Mutations in a minibinder against an NYN domain-containing protein

Target, an NYN domain-containing protein from Limnoraphis robusta: MKTNRRVLILADSDNTFLSAQSFNRKVDWLQIRDYLADSNEGRELIEMVIYVGLPPARERFIEQRKTKEKFIYWAKSNGFLVVPKEGKAKGEDFETNIDIVMAMDAIELALEVRPDIVVLVTGDSDFAYLAEKLRRRGIRVECFG

Starting binder, 63 residues: DFEALAREAAERARASGEFEFPGKLSDGSDIAINARQLDSDPNTYRVLGISGDTQRTVDVRLD

Co-folded model of the target and the binder:
Amino acid sequence: MKTNRRVLILADSDNTFLSAQSFNRKVDWLQIRDYLADSNEGRELIEMVIYVGLPPARERFIEQRKTKEKFIYWAKSNGFLVVPKEGKAKGEDFETNIDIVMAMDAIELALEVRPDIVVLVTGDSDFAYLAEKLRRRGIRVECFG
Amino acid sequence: DFEALAREAAERARASGEFEFPGKLSDGSDIAINARQLDSDPNTYRVLGISGDTQRTVDVRLD
Repeated sequence: MKTNRRVLILADSDNTFLSAQSFNRKVDWLQIRDYLADSNEGRELIEMVIYVGLPPARERFIEQRKTKEKFIYWAKSNGFLVVPKEGKAKGEDFETNIDIVMAMDAIELALEVRPDIVVLVTGDSDFAYLAEKLRRRGIRVECFG
Repeated sequence: DFEALAREAAERARASGEFEFPGKLSDGSDIAINARQLDSDPNTYRVLGISGDTQRTVDVRLD
């Protein structure tokens, strides 16, 4: 009997149904971690990496940025790895390109860590090609959005 | 309300291999539903639902 499946979880906190700002602070990320990597089901969590877009340090973004910084601190304190990505102002909004960083990390970590399962937590369907590449290397890919 | 959606999600996951399902609760709010087959019991699906400030899981055993 296999004792454990090794699970790597990569989560784009800004691009899921969970990324609505008020819901993101109220989402039980600990329950999601346990749902995706339940040790009673024989899953061993390697790491859960949460990607967070930070608005630029400008006056119009100050409250949104404070909210994100509080989330980052909480997540680090609760055993998540957090990858903050500083955004660039674009008109009245900002842009972070977290999807690119997450995709590169997924491939790099999959090759280095050799997980049995990679879980992609994102609402962006454009990760289908990434999932195909991982599956060709014998890695089971689960999507959660 | 959630238990009915969870059973539907589990049945669809078994029938088609789909694992994510949008839904609506009775109050009109959106709910994101994920269903996955347990490795330890292939007739049981664990279902997670997330809506607003509510986050629930339930295990659904199919015949």

The site combined a helical patch of the target around Q31 and Y35, a loop carrying D38 and E41, and the C-terminal stretch from R140 to G145. The binder faced it with four strands and a loop. All structures and outcomes described here were computed, and none was measured in an assay. Each variant was made from, and compared with, the best design so far, called the baseline. Mutations always refer to the binder.

The first variant was R36K/L48Y. Binder R36 lay against target Y35, hydrogen-bonded to its backbone and formed a salt bridge with target E41, while binder L48 touched target Y35 and F144. The variant was predicted to bind more weakly and was dropped. No reliable pose emerged. A shorter cation or a bulkier ring may have fitted poorly around Y35, but their effects could not be separated.

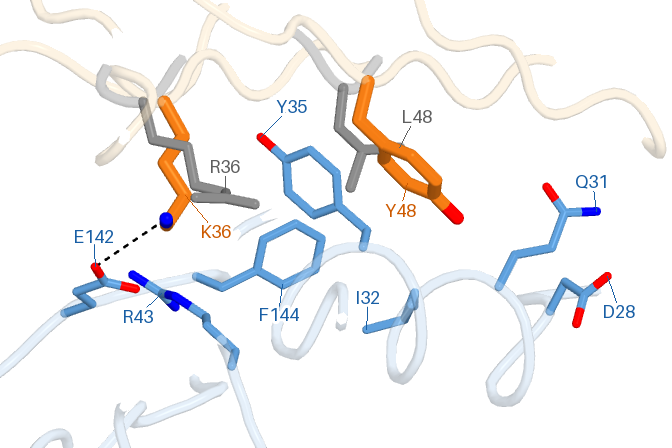
R36K/L48Y, with old side chains in gray, new ones in orange, and target residues including Y35, R43 and F144 in blue. Throughout, dashed lines are the polar contacts of just the one model drawn; the text counts only contacts that most of the models share.

L48V/Q55F changed the same leucine along with binder Q55, which rested on target D28 and Q31 and hydrogen-bonded to Q31 and the D28 backbone. This pair was predicted to be harmful and was not kept. Its placement was uncertain, although valine has less reach than leucine and a phenylalanine side chain cannot replace glutamine's hydrogen bonds.

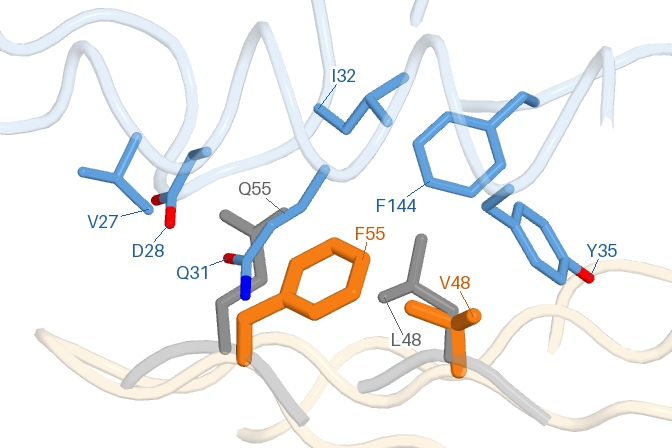
L48V/Q55F near target D28, Q31, Y35 and F144.

A32L enlarged an alanine on the second strand that touched target F17. Tighter binding was predicted, and the variant became the baseline. The leucine reached target G145 as well as F17, plausibly burying more nonpolar surface. Elsewhere, binder R36 moved its salt bridge from target E41 to E142, binder S40 gained hydrogen bonds to E41, and binder D39 lost its salt bridge with target R43.

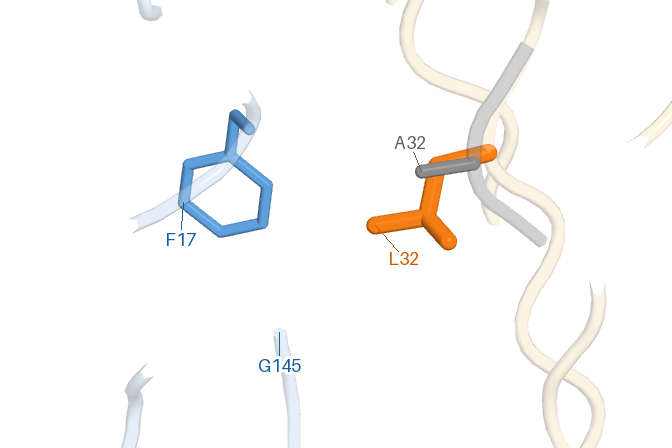
A32L beside target F17 and G145.

D53L replaced a loop aspartate that only grazed target R25. The mutation was predicted to be harmless but offered no gain, so D53 stayed. The leucine found no lasting partner on the target, which suggested that this loop position had little use for a hydrophobic group.

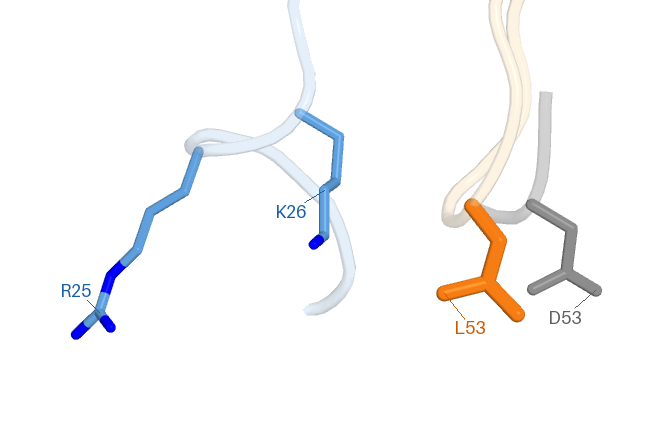
D53L with target R25 and K26.

L38F/Q55M altered a loop leucine lying against target E41 and the glutamine bonded to target D28 and Q31. The variant was predicted to bind much more weakly and was discarded. It could not be placed with confidence. Loss of the glutamine's polar amide was one possible cause, and crowding of the loop by an aromatic ring was another.

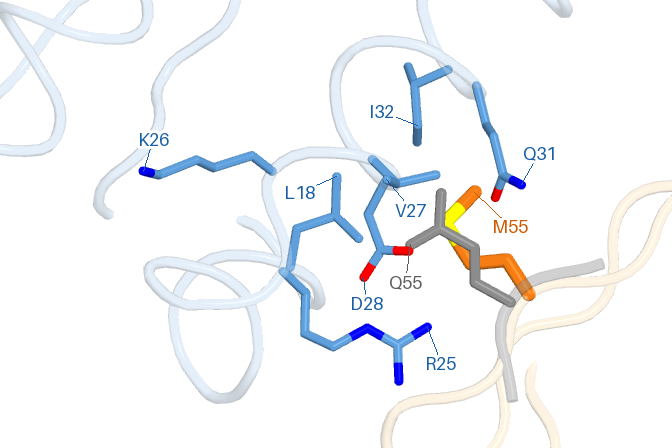
The Q55M mutation near target D28, Q31 and I32.

In F19Y/L32W, the original phenylalanine had no persistent target contact in the baseline, and the leucine touched target F17 and G145. Weaker binding was predicted, and the baseline stood. The binder shifted, with W32 leaving F17 and meeting target F23, R25, F144 and G145, while binder S40 lost its backbone hydrogen bond to target E41. Tryptophan may have been too large for the earlier arrangement, though F19Y could also have contributed.

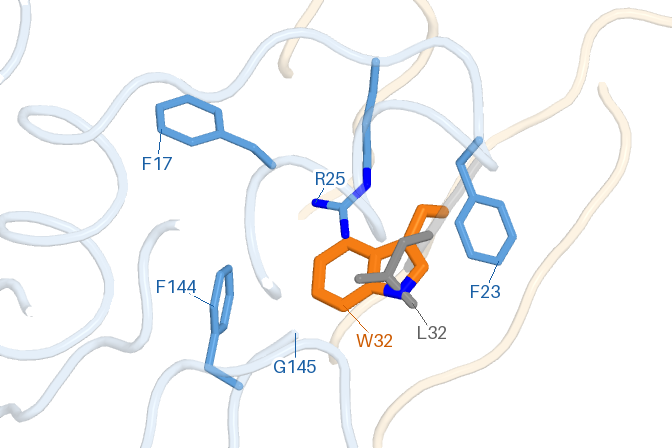
L32W among target F17, F23, R25, F144 and G145.

A35R put a long, charged side chain on the second strand, where alanine made only marginal contact with target Y35. It was predicted to be very harmful and was rejected. No dependable complex was obtained. Side chains alternate sides along a strand, and binder residues 34 and 36 faced the target, so residue 35 probably pointed into the binder's own core, with little room for arginine.

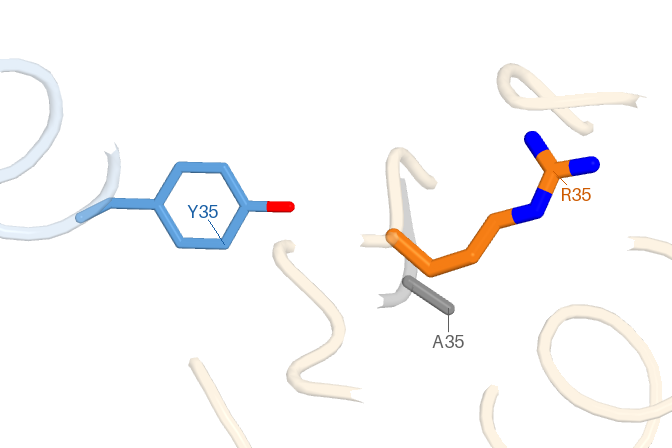
A35R and target Y35.

R46M replaced a third-strand arginine that lay against target Y35, shared a backbone hydrogen bond with it and formed a salt bridge with target D38. The prediction was for much weaker binding, and R46 was retained. The new pose was unreliable, but methionine keeps much of arginine's length without its charge, which pointed to the polar contacts as the likely loss.

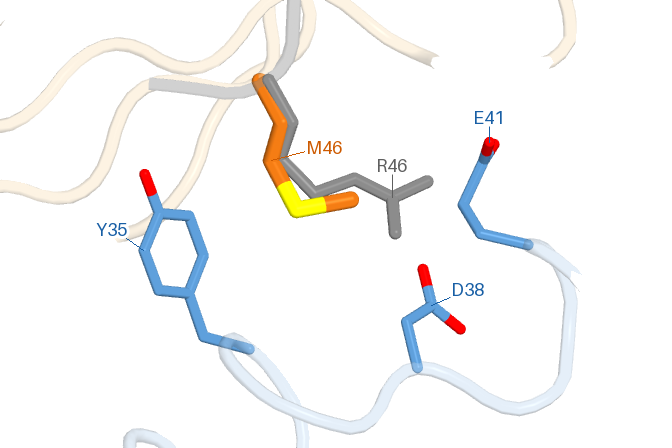
R46M near target Y35, D38 and E41.

L32V/D39E shortened the leucine touching target F17 and G145 and lengthened a loop aspartate that had a backbone hydrogen bond to target E41. Predicted binding was about the same, so the baseline did not change. Binder V32 kept F17 but not G145, and binder E39 kept the hydrogen bond. A smaller branched side chain therefore seemed adequate at position 32, at least alongside D39E.

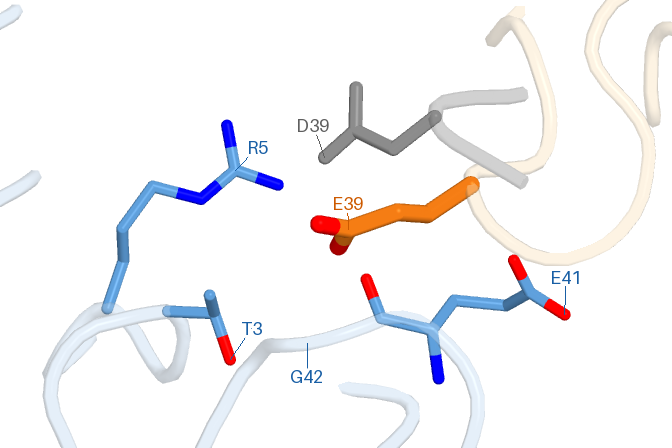
D39E with target R5, E41 and G42.

F19M/R46E/R56N involved a phenylalanine with no stable target contact, the arginine paired with target D38, and another arginine that brushed target Q31. Together the mutations were predicted to be very harmful, and none was kept. There was no trustworthy pose. Placing a negative charge near D38 was the likeliest cause, given the result for R46M, although the other mutations were not tested alone.

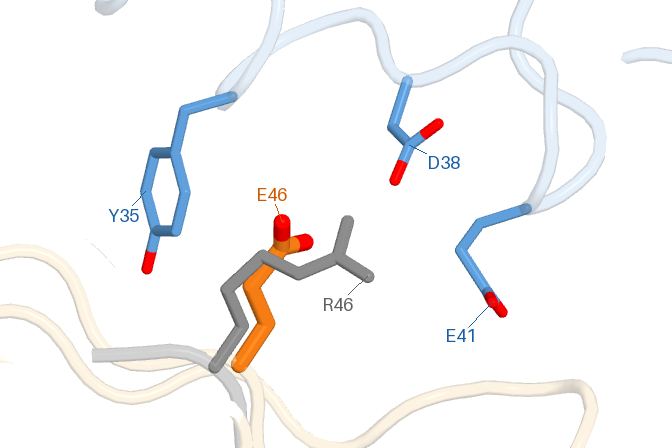
R46E beside target Y35, D38 and E41.

F19W/R36M enlarged that same phenylalanine and replaced an arginine that touched target Y35 and L36, paired with target E142 and sat near the positive charge of target R43. The variant was predicted to bind more tightly and was carried forward. Binder W19 reached target E142 and C143, while binder M36 settled against Y35 and R43 and made a backbone hydrogen bond to Y35. Added surface, relief of charge repulsion, or both may have outweighed the lost salt bridge.

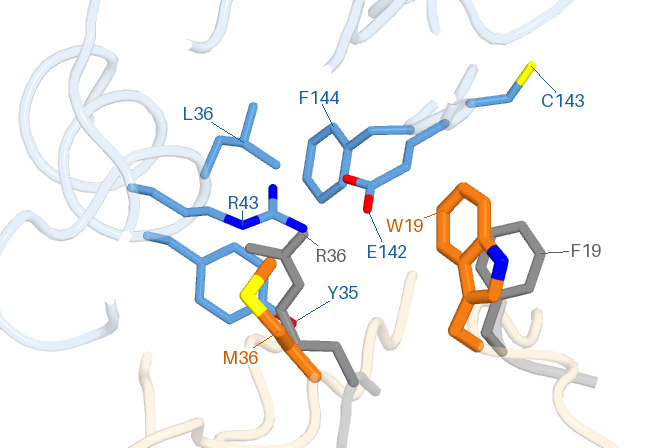
F19W/R36M with target Y35, R43, E142 and C143.

E20Q/P22R changed the first strand, where the glutamate hydrogen-bonded to the backbone of target G145 and the proline had no regular partner. Much tighter binding was predicted, making this the new baseline. Binder Q20 kept the hydrogen bond and added contact with target F144, as did binder L32. Binder R22 lay against target F17 and also bonded to the G145 backbone. Removing an acid and adding hydrogen-bond donors may have suited the backbone oxygens at the end of the target chain, but neither mutation could be credited alone.

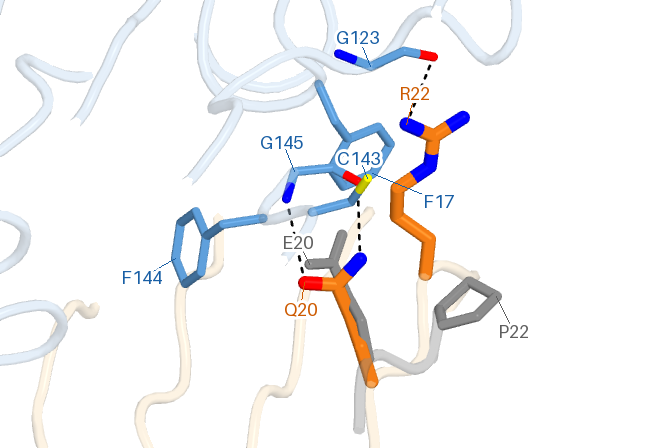
E20Q/P22R near target F17, G123, F144 and G145.

A35V modestly enlarged the alanine at the edge of target Y35. This variant was predicted to bind much more weakly and was set aside. Valine still hardly met Y35, so its own contacts did not explain the result. However, backbone hydrogen bonds were lost between binder R46 and target Y35, and between binder G52 and target R25. As with A35R, extra bulk may have distorted the binder's sheet.

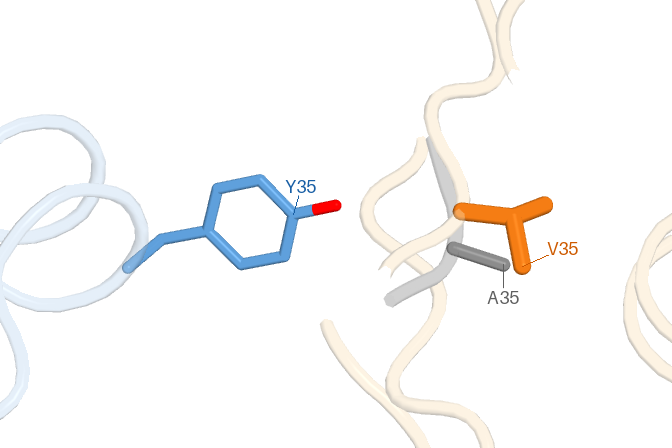
A35V and target Y35.

L38F/T57S changed the leucine resting on target E41 and a fourth-strand threonine that lightly touched target Q31 and Y35. The pair was predicted to be highly harmful and was dropped. No clear binding mode remained. Both variants containing L38F had fared badly, which cast suspicion on the phenylalanine without isolating it.

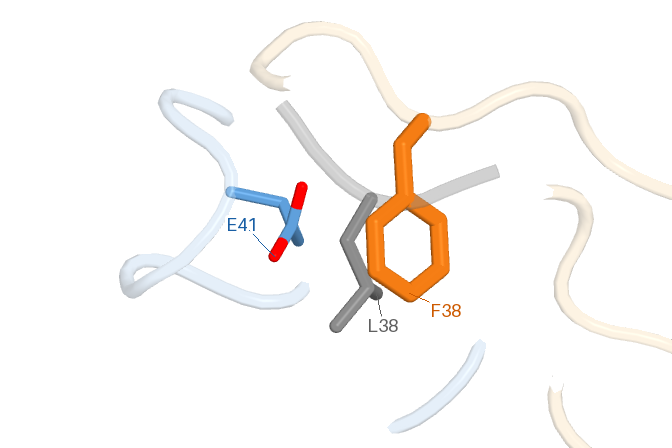
L38F beside target E41.

Q20A/L32V/Q55V shortened side chains on separate strands. Binder Q20 had contacted target F144 and G145, binder L32 those residues and F17, and binder Q55 target D28 and Q31. Binding was predicted to be far weaker, leaving the baseline in place. The pose was too uncertain to interpret. Since L32V had been tolerated in an earlier background, loss of one or both glutamines was the more plausible cause.

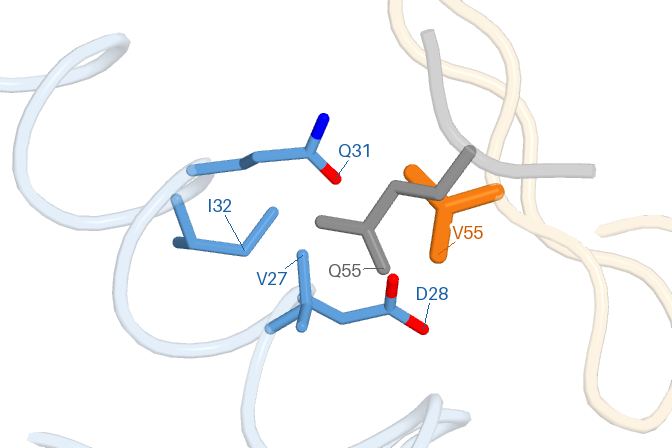
Q55V near target V27, D28, Q31 and I32.

In N34M/G52Q, the asparagine had touched target Y35 and F144 and made both backbone and side-chain hydrogen bonds to Y35, while the loop glycine had a backbone hydrogen bond to target R25. The combination was predicted to be very harmful and was not adopted. Binder M34 retained only the backbone bond and the F144 contact, and Q52 lost the bond to R25. Binder Q20, L32 and L48 all came away from F144. Either the missing polar group or a less flexible loop could have loosened the fit.

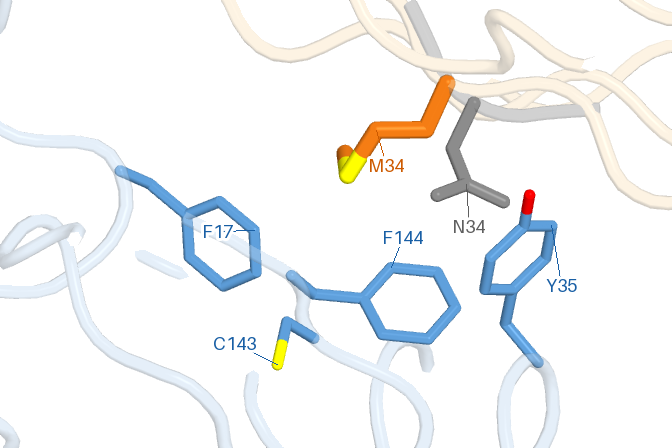
N34M among target F17, Y35, C143 and F144.

Q55V/T57V made the fourth strand less polar, replacing the glutamine bonded to target D28 and Q31 and the threonine that skimmed target Q31 and Y35. The variant was predicted to bind more weakly and was discarded. Binder V55 still touched D28 and Q31 but made no hydrogen bonds, and V57 remained peripheral. The missing bonds were a likely cause, consistent with every other replacement of Q55.

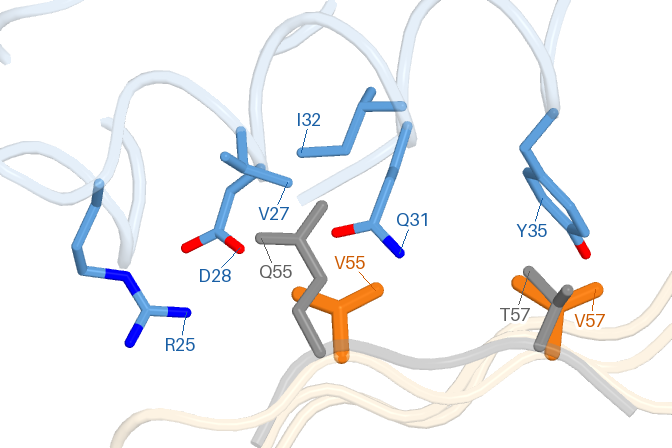
Q55V/T57V with target D28, Q31 and Y35.

E18M/N34H/D39N removed acidic groups and exchanged the asparagine that met target Y35 and F144. Binder E18 had paired with target R140 while lying near the like charge of E142, and binder D39 had paired with target R5 and contacted E41. The set was predicted to be helpful and became the baseline. Binder M18 lay against E142, and N39 held E41 without the salt bridge to R5. Binder H34 preserved the asparagine's contacts and added a hydrogen bond to the backbone of target C143. That bond or reduced repulsion near the target's glutamates may have produced the gain.

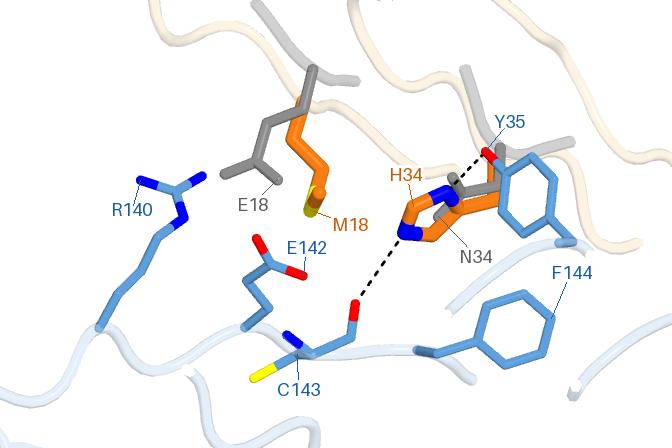
E18M and N34H near target Y35, R140, E142 and C143.

L48M replaced the third-strand leucine that touched target Q31, Y35 and F144. It was predicted to be harmless, with binding essentially unchanged, and L48 was kept. Methionine held those contacts and also reached target I32, while binder M36 lost its backbone bond to Y35 and its contact with target R43. These changes may have offset each other.

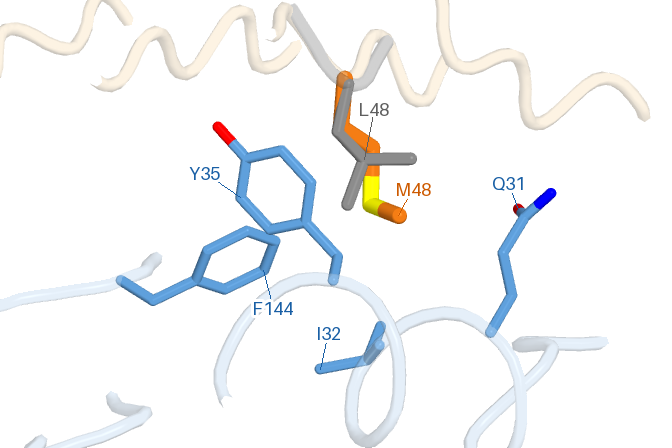
L48M among target Q31, I32, Y35 and F144.

The best design overall carried E18M/F19W/E20Q/P22R/A32L/N34H/R36M/D39N. It was predicted to bind much more tightly than the starting binder, and its interface was modelled with confidence.

Final binder: DFEALAREAAERARASGMWQFRGKLSDGSDILIHAMQLNSDPNTYRVLGISGDTQRTVDVRLD

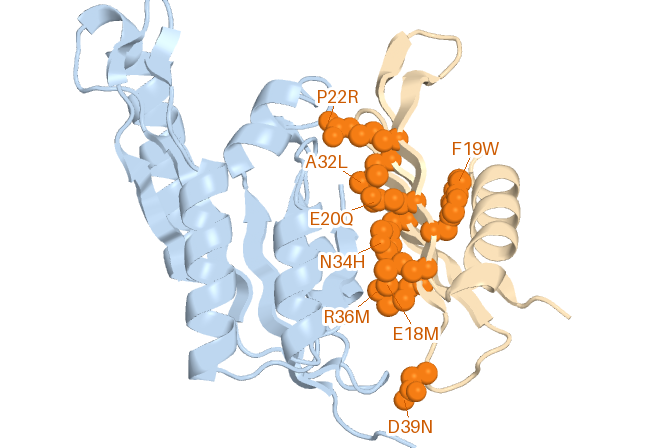
The final complex, with the target in pale blue, the binder in pale orange and side chains that differ from the start as orange spheres.

Taken together, the predictions favored a binder that surrounded target Y35 and F144 with medium-sized nonpolar side chains and well-placed polar groups. In the binder, leucine at 32, methionine at 36 and leucine or methionine at 48 supplied the packing, while histidine at 34 both packed and hydrogen-bonded. Arginine at 46, paired with target D38, was the polar anchor best supported by a single mutation. Glutamine at 55, bonded to target D28 and Q31, was also favored, although it was only ever replaced in combination.

The largest predicted gain came from binder Q20 and R22 together, which in the final model bonded to the backbone of target G145 and G123, respectively. Neutral residues at binder positions 18, 36 and 39 belonged to favored combinations despite the salt bridges they displaced, as did tryptophan at 19. The predictions argued against enlarging binder A35, removing the positive charge at 46, or making 55 hydrophobic. Less certainly, because other mutations accompanied them, they also disfavored tryptophan at 32, methionine at 34, phenylalanine at 38 and loss of the glycine at 52.